# Edits to a nanobody directed at a Stappiaceae UPF0386 protein

The starting design was a nanobody (VHH) modelled with its CDR2 and adjoining framework lying along a strand of the target, the UPF0386 protein GCM10011316_33720 from Stappiaceae. All structures and binding outcomes described here were computed, not measured.

Target sequence: MRKAAVNRLFARIRTVFPMDISKAEQRVLHLLAQGGRIRVEKDDRGQIERIETITRDGWYWSGCDLPLFKKLKRRRFISSRNSGPYLITPLGLRRVRSQLDNR

Starting nanobody: EVQLAESGGGLVEPGGSLRLSCAASGRGFSRYTMGWGRQAPGKQRELVATIDPDGYTMYVDSVKGRFTISRDNAKNTVYLQMNSLKPEDTAVYYCNATLLDPGGNSYESWGQGTQVTVSS

Predicted starting complex, target first:
Amino acid sequence: MRKAAVNRLFARIRTVFPMDISKAEQRVLHLLAQGGRIRVEKDDRGQIERIETITRDGWYWSGCDLPLFKKLKRRRFISSRNSGPYLITPLGLRRVRSQLDNR
Amino acid sequence: EVQLAESGGGLVEPGGSLRLSCAASGRGFSRYTMGWGRQAPGKQRELVATIDPDGYTMYVDSVKGRFTISRDNAKNTVYLQMNSLKPEDTAVYYCNATLLDPGGNSYESWGQGTQVTVSS
Repeated sequence: MRKAAVNRLFARIRTVFPMDISKAEQRVLHLLAQGGRIRVEKDDRGQIERIETITRDGWYWSGCDLPLFKKLKRRRFISSRNSGPYLITPLGLRRVRSQLDNR
Repeated sequence: EVQLAESGGGLVEPGGSLRLSCAASGRGFSRYTMGWGRQAPGKQRELVATIDPDGYTMYVDSVKGRFTISRDNAKNTVYLQMNSLKPEDTAVYYCNATLLDPGGNSYESWGQGTQVTVSS
């Protein structure tokens, strides 16, 4: 059961909103909405040089690269508090949930 | 729907490397999420790495940075490159194939396993 649930996360089916967020953005936001997080590593100048996307259950996922992360941050769909990991914001939640729950 | 055959296991010293292969037969390999699970004596089988049809990977913390999953859709084969092996990696390693169809059904297959033993 747990093994199949992990595979289903990666095979999820979604409805695309017209022109608002890309398939790649939605995949990241969906993972974060389920309890995932993005941890960052900064260089000596304080610039984000590497990220790791981690599922609720602690798995490391390769589907979010640095350009995509920066885009999500710029769009305010993700944010960090107290130098913690990046989490989905209420705005990001509305975007991904509106697309999935649009019956 | 797919049958899976693992190979490449063996005995290796701590810090060593092994490359596992999994040959898949049957239709639709490129649509499956492929993975590797392992089962140590007296423990439950656990997935440790997956690779989806688009090439995105997932790893558990205990193997992140040491194991690399890859696939070759032309050869219907998935690989697990295992580096910096530790005694706690000792287990039977199983190939996994999972497909979620549009109707919501989940299809899962496991291979028969290949033994990996990390010991001095």

Residues are numbered sequentially along each chain, not by an antibody scheme. Binder T57 and Y59 formed backbone hydrogen bonds with target S62 and Y60, respectively, while binder L47, M58 and V60 gathered around target W59. Salt bridges joined binder D54 to target R27 and binder K64 to target E52. In CDR3, L100 rested against target R8 and A11.

Each variant was built on and compared with the template, meaning the best design up to that point.

## S106→Y

With S106→Y in CDR3, computed binding went down. The serine had only grazed target R8. The variant could not be placed confidently on the target, so the cause remained unclear.

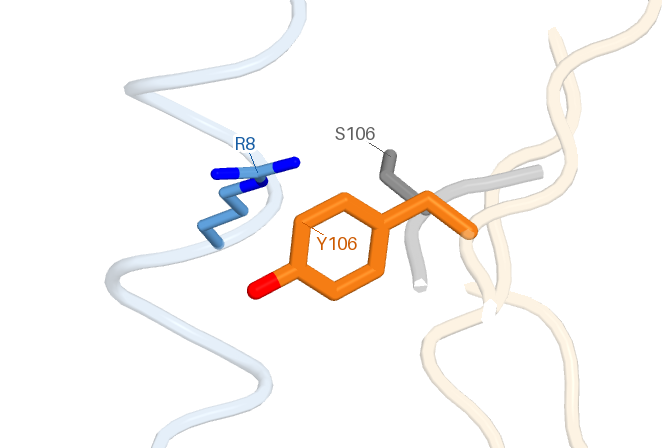
S106→Y near target R8, overlaid on the earlier pose, with the old side chain gray, the new one orange and target residues blue. Throughout, dashed lines are the polar contacts of just the one model drawn; a bond that most other predictions lack is treated as absent in the text.

## M58→Y

The CDR2 edit M58→Y sent computed binding down sharply. Methionine had contacted target V6, F10, T55, W59 and W61, a largely hydrophobic patch. A rigid ring may have fitted there less easily than a flexible chain, but the variant gave no reliable pose to check.

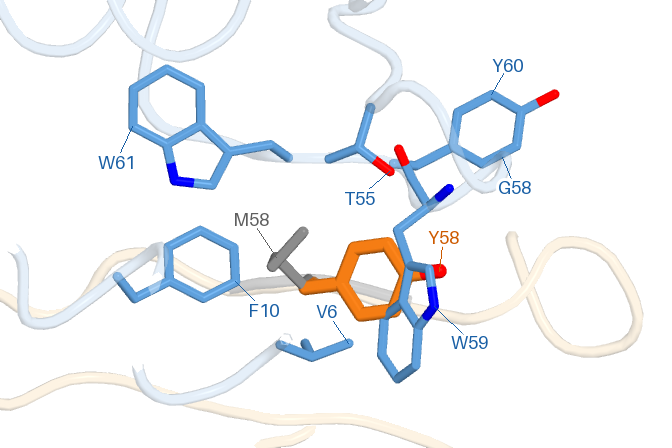
M58→Y overlaid on the earlier pose, among target V6, F10, T55, W59 and W61.

## L100→P

Computed binding went up with L100→P in CDR3, and this variant became the template. Leucine's contacts with target R8 and A11 disappeared, proline made no lasting ones, and the pose shifted. Because proline restricts the backbone, the gain may have come from loop shape or from the new seating.

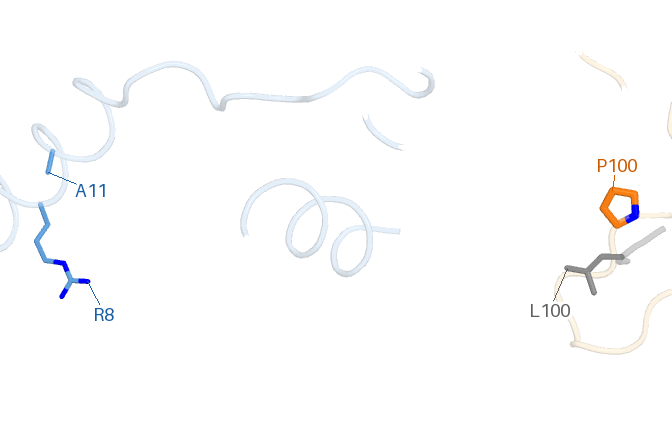
L100→P beside target R8 and A11.

## T98→W

After T98→W in CDR3, computed binding went far down. Threonine had made no consistent target contact, whereas tryptophan lay against target N7 in a shifted pose. Accommodating the large ring may have disturbed a better arrangement.

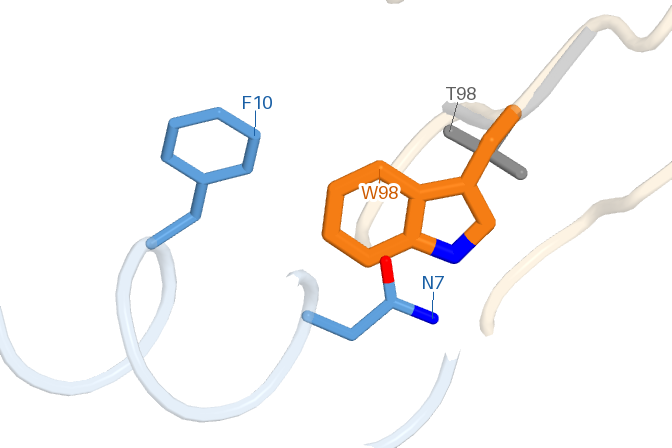
T98→W near target N7 and F10, with the old binder overlaid on the new pose.

## M58→Y with P100 present

Repeated on the P100 template, M58→Y again drove computed binding steeply down. Methionine now contacted just target W59 and W61, and the tyrosine variant again had no dependable pose. The reseating evidently had not made the ring acceptable.

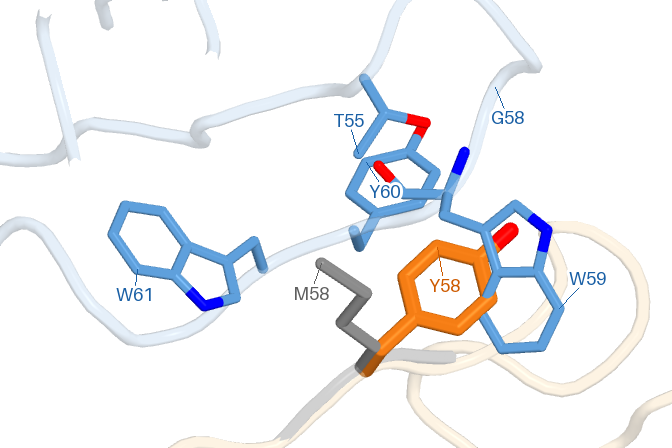
M58→Y overlaid on the earlier pose, near target T55, W59 and W61.

## Y56→V

Y56→V in CDR2 left computed binding about level, and the template was retained. Tyrosine had leaned on target G63. Valine contacted both G63 and W61 of the target, and binder D52 gained a salt bridge to target R27, but these additions brought no net benefit.

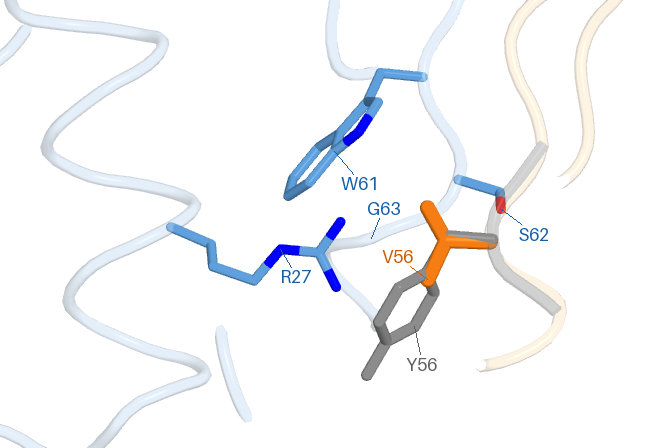
Y56→V with target R27, W61, S62 and G63.

## D54→T + Y56→S

The paired CDR2 edits D54→T + Y56→S brought computed binding down. Position 54 lost its salt bridge to target R27, and the small serine only brushed target W61, S62 and G63. Lost charge pairing, thinner packing or both could have been responsible.

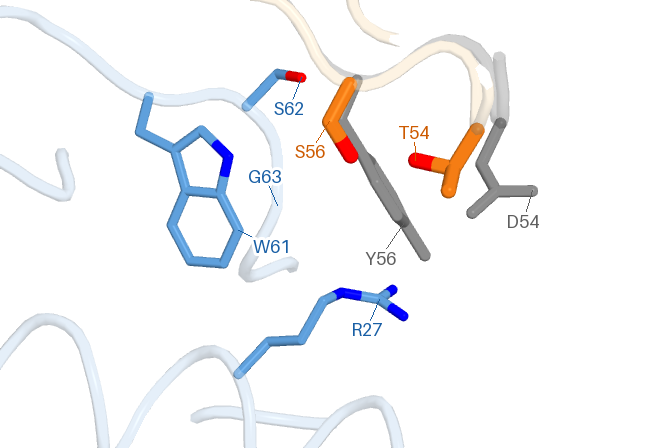
D54→T + Y56→S with target R27, W61, S62 and G63.

## D101→N

Computed binding was essentially unchanged by D101→N, which was not kept. Neither side chain at this CDR3 position engaged the target steadily, consistent with its charge mattering little.

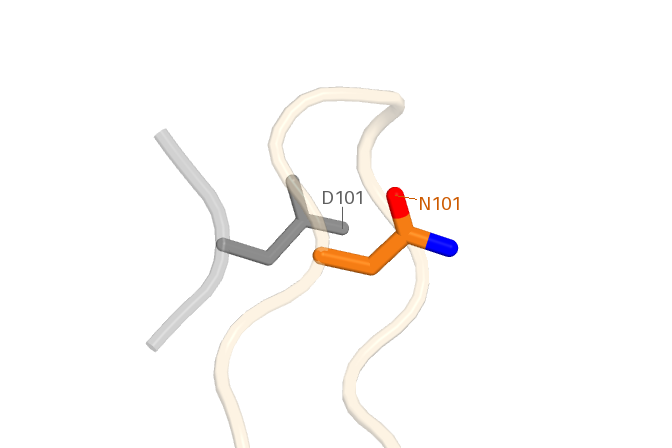
D101→N, with no target residue near enough to draw.

## D54→N + M58→A

Together, D54→N + M58→A moved computed binding up, and both edits entered the template. Neutral asparagine gave up the salt bridge and kept only a glancing contact with target R27. Alanine still reached target W59 and W61, and binder T50 newly met target W59. The shorter side chain may have let that tryptophan settle closer, although neither edit was tested alone.

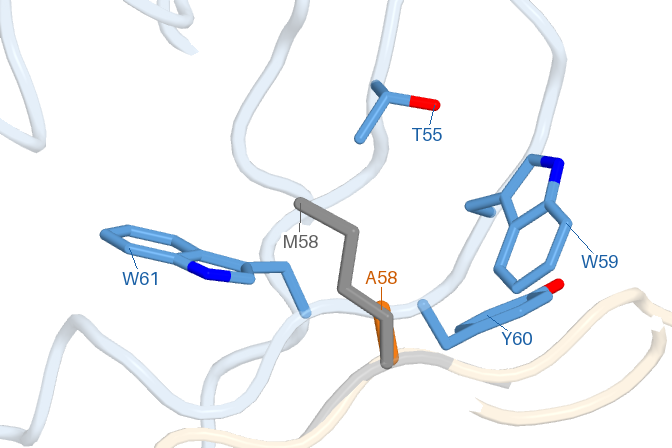
M58→A beside target T55, W59, Y60 and W61.

## Y59→W

Y59→W in CDR2 took computed binding up and was carried forward. The new binder W59 preserved the backbone hydrogen bond to target Y60 and added packing against target Y60, W61 and S62. Binder D61 also gained a hydrogen bond to target Y60. The broader indole ring probably reinforced the backbone pairing by covering more of the strand.

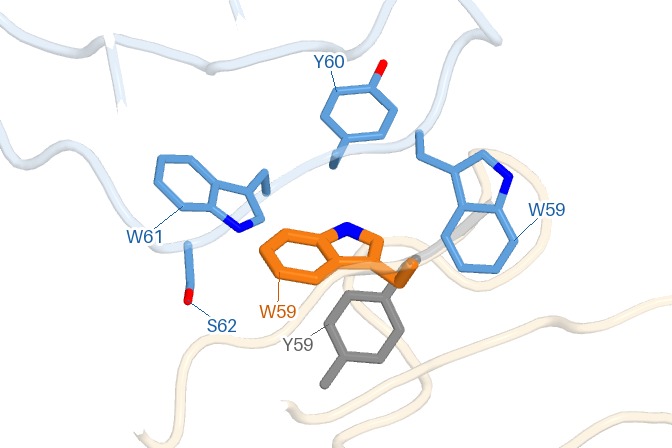
Binder Y59→W against target W59, Y60, W61 and S62.

## A58→I

Computed binding went down with A58→I. In this template alanine contacted only target W59. Isoleucine reached target W61 as well, but binder T50 and V60 both lost contact with target W59. The branched side chain may have held the tryptophan away from those neighbours.

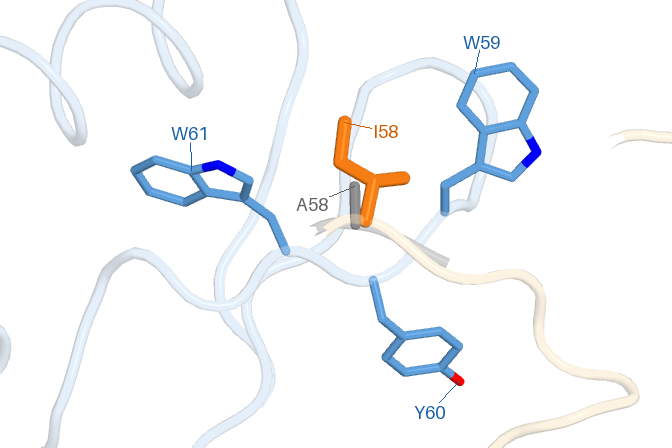
A58→I beside target W59, Y60 and W61.

## W59→I

When the binder received W59→I, computed binding went down by a wide margin. The backbone hydrogen bond to target Y60 survived, but the packing against target Y60, W61 and S62 vanished. This suggested that the ring's broad surface mattered and that hydrophobic character alone was insufficient.

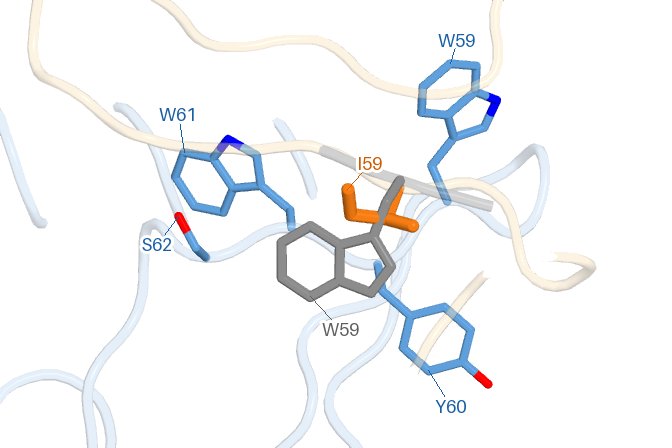
Binder W59→I against target W59, Y60, W61 and S62.

## Y56→T

Y56→T made little difference to computed binding and was not adopted. Tyrosine had by now been lying against target R27, W61 and G63. Threonine kept the W61 contact and hydrogen-bonded to R27, while binder W59 lost its contact with target W61. The gains and losses may have cancelled.

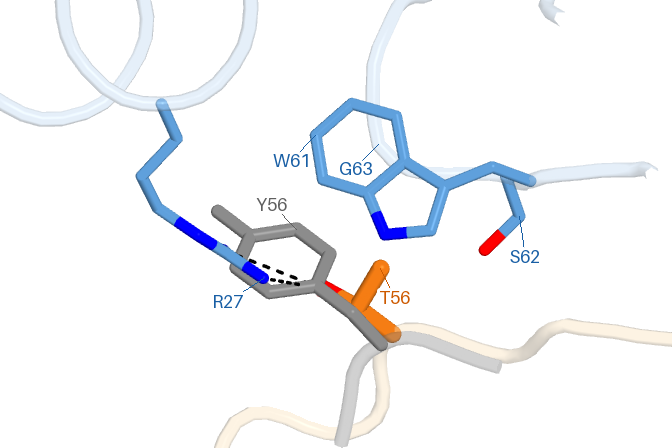
Y56→T with target R27, W61, S62 and G63.

## A58→F + W59→Y

The combination A58→F + W59→Y pushed computed binding far down. The original pair had covered target W59 through S62, whereas no trustworthy pose emerged for the variant. Added bulk at 58 and removal of the indole at 59 were both plausible causes, and their shares could not be separated.

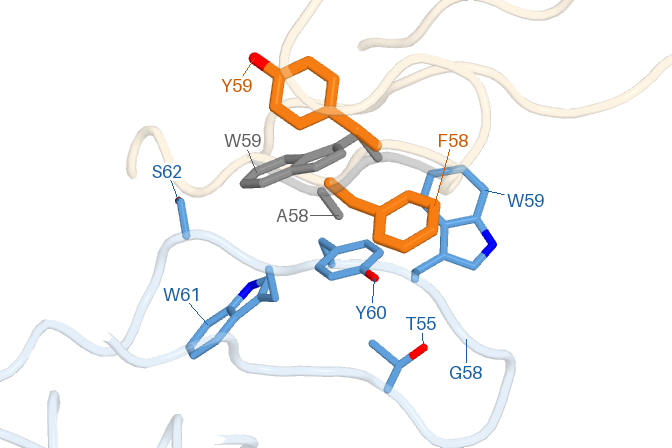
A58→F + W59→Y overlaid on the earlier pose, near target T55, W59, Y60, W61 and S62.

## N54→E

Computed binding held steady with N54→E, so asparagine stayed. Glutamate turned a marginal contact with target R27 into a salt bridge. The cost of stripping water from both charges may have offset their attraction.

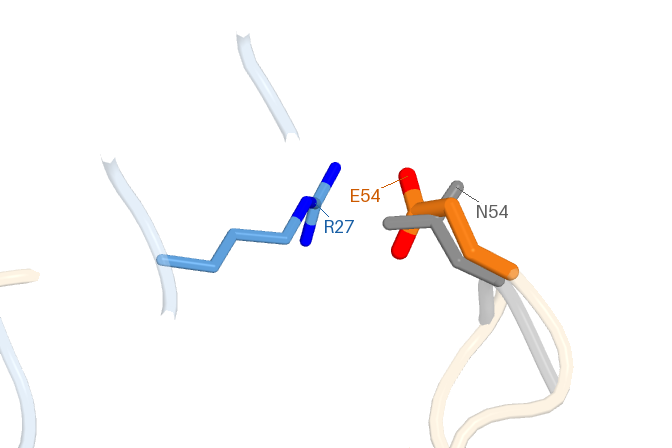
N54→E beside target R27.

## A58→Y

A58→Y produced no appreciable change in computed binding, and the template kept alanine. Tyrosine extended the contact from target W59 to target T55 and W61, while binder T50 lost its hold on target W59. Given tyrosine's earlier large penalties, size alone could not explain this position. Binder W59 may have anchored the pose enough to admit the ring, though position 54 also differed.

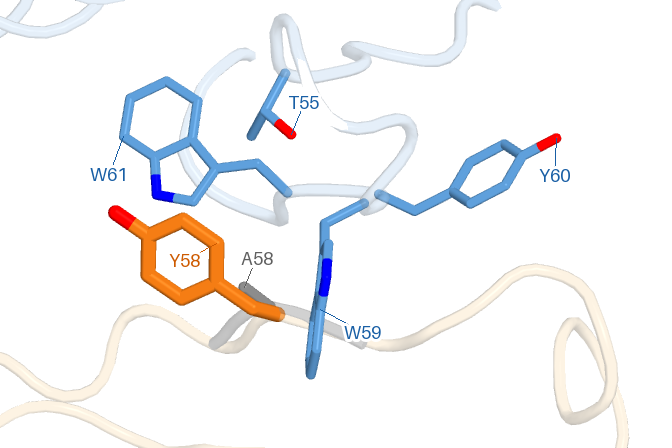
A58→Y beside target T55, W59, Y60 and W61.

## Y56→F

With Y56→F, computed binding stayed about the same and the template stood. Phenylalanine reproduced tyrosine's contacts with target R27, W61 and G63, suggesting that the hydroxyl contributed little.

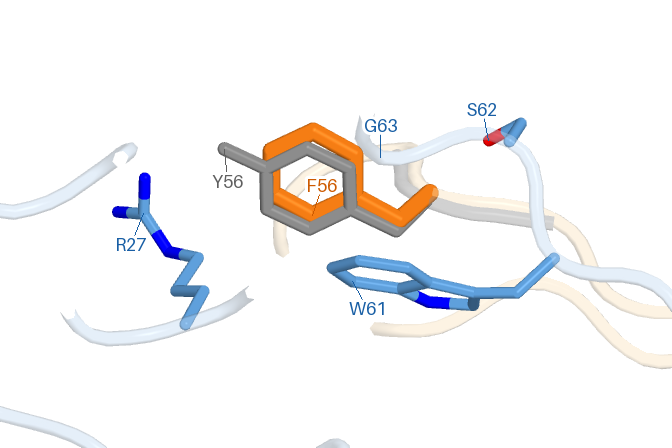
Y56→F near target R27, W61 and G63, with the old binder overlaid on the new pose.

## The final design and the target's preferences

The best design carried D54→N + M58→A + Y59→W + L100→P. Its computed binding was far above that of the start, and its interface was predicted with confidence.

Final nanobody: EVQLAESGGGLVEPGGSLRLSCAASGRGFSRYTMGWGRQAPGKQRELVATIDPNGYTAWVDSVKGRFTISRDNAKNTVYLQMNSLKPEDTAVYYCNATLPDPGGNSYESWGQGTQVTVSS

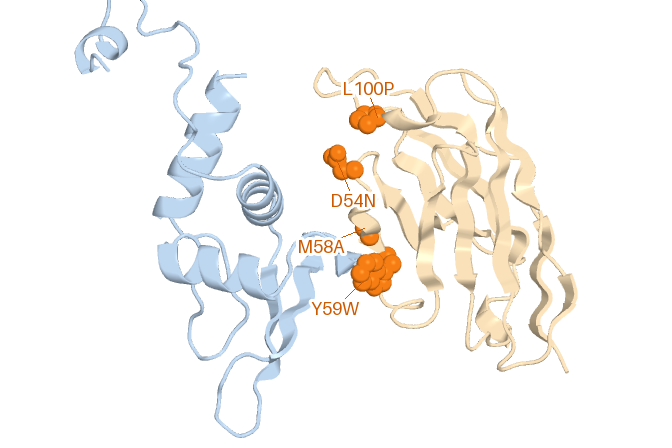
The final complex, with the target pale blue, the binder pale orange and side chains that differ from the start as orange spheres.

The predictions favored a binder that paired its CDR2 backbone with target Y60 and S62, through binder positions 59 and 57, and covered the nearby aromatic side chains. Tryptophan was the best residue tried at binder 59. Binder L47, T50, A58 and V60 surrounded target W59, binder D61 and K64 lay against target Y60, and K64 formed a salt bridge with target E52 despite the nearby positive charge of target R39. T50, T57 and the framework contacts were never edited, so their importance was inferred from the structure alone.

At binder 58, alanine was the safest choice, since isoleucine was penalized and tyrosine was tolerated only in the template carrying N54 and W59. Position 56 accepted aromatic or branched side chains that maintained packing, and position 54 needed no salt bridge to target R27. In CDR3, proline was favored over leucine at 100 even without steady target contact. The predictions argued against tryptophan at 98, tyrosine at 106 and exchanging the broad ring at binder 59 for a compact aliphatic side chain.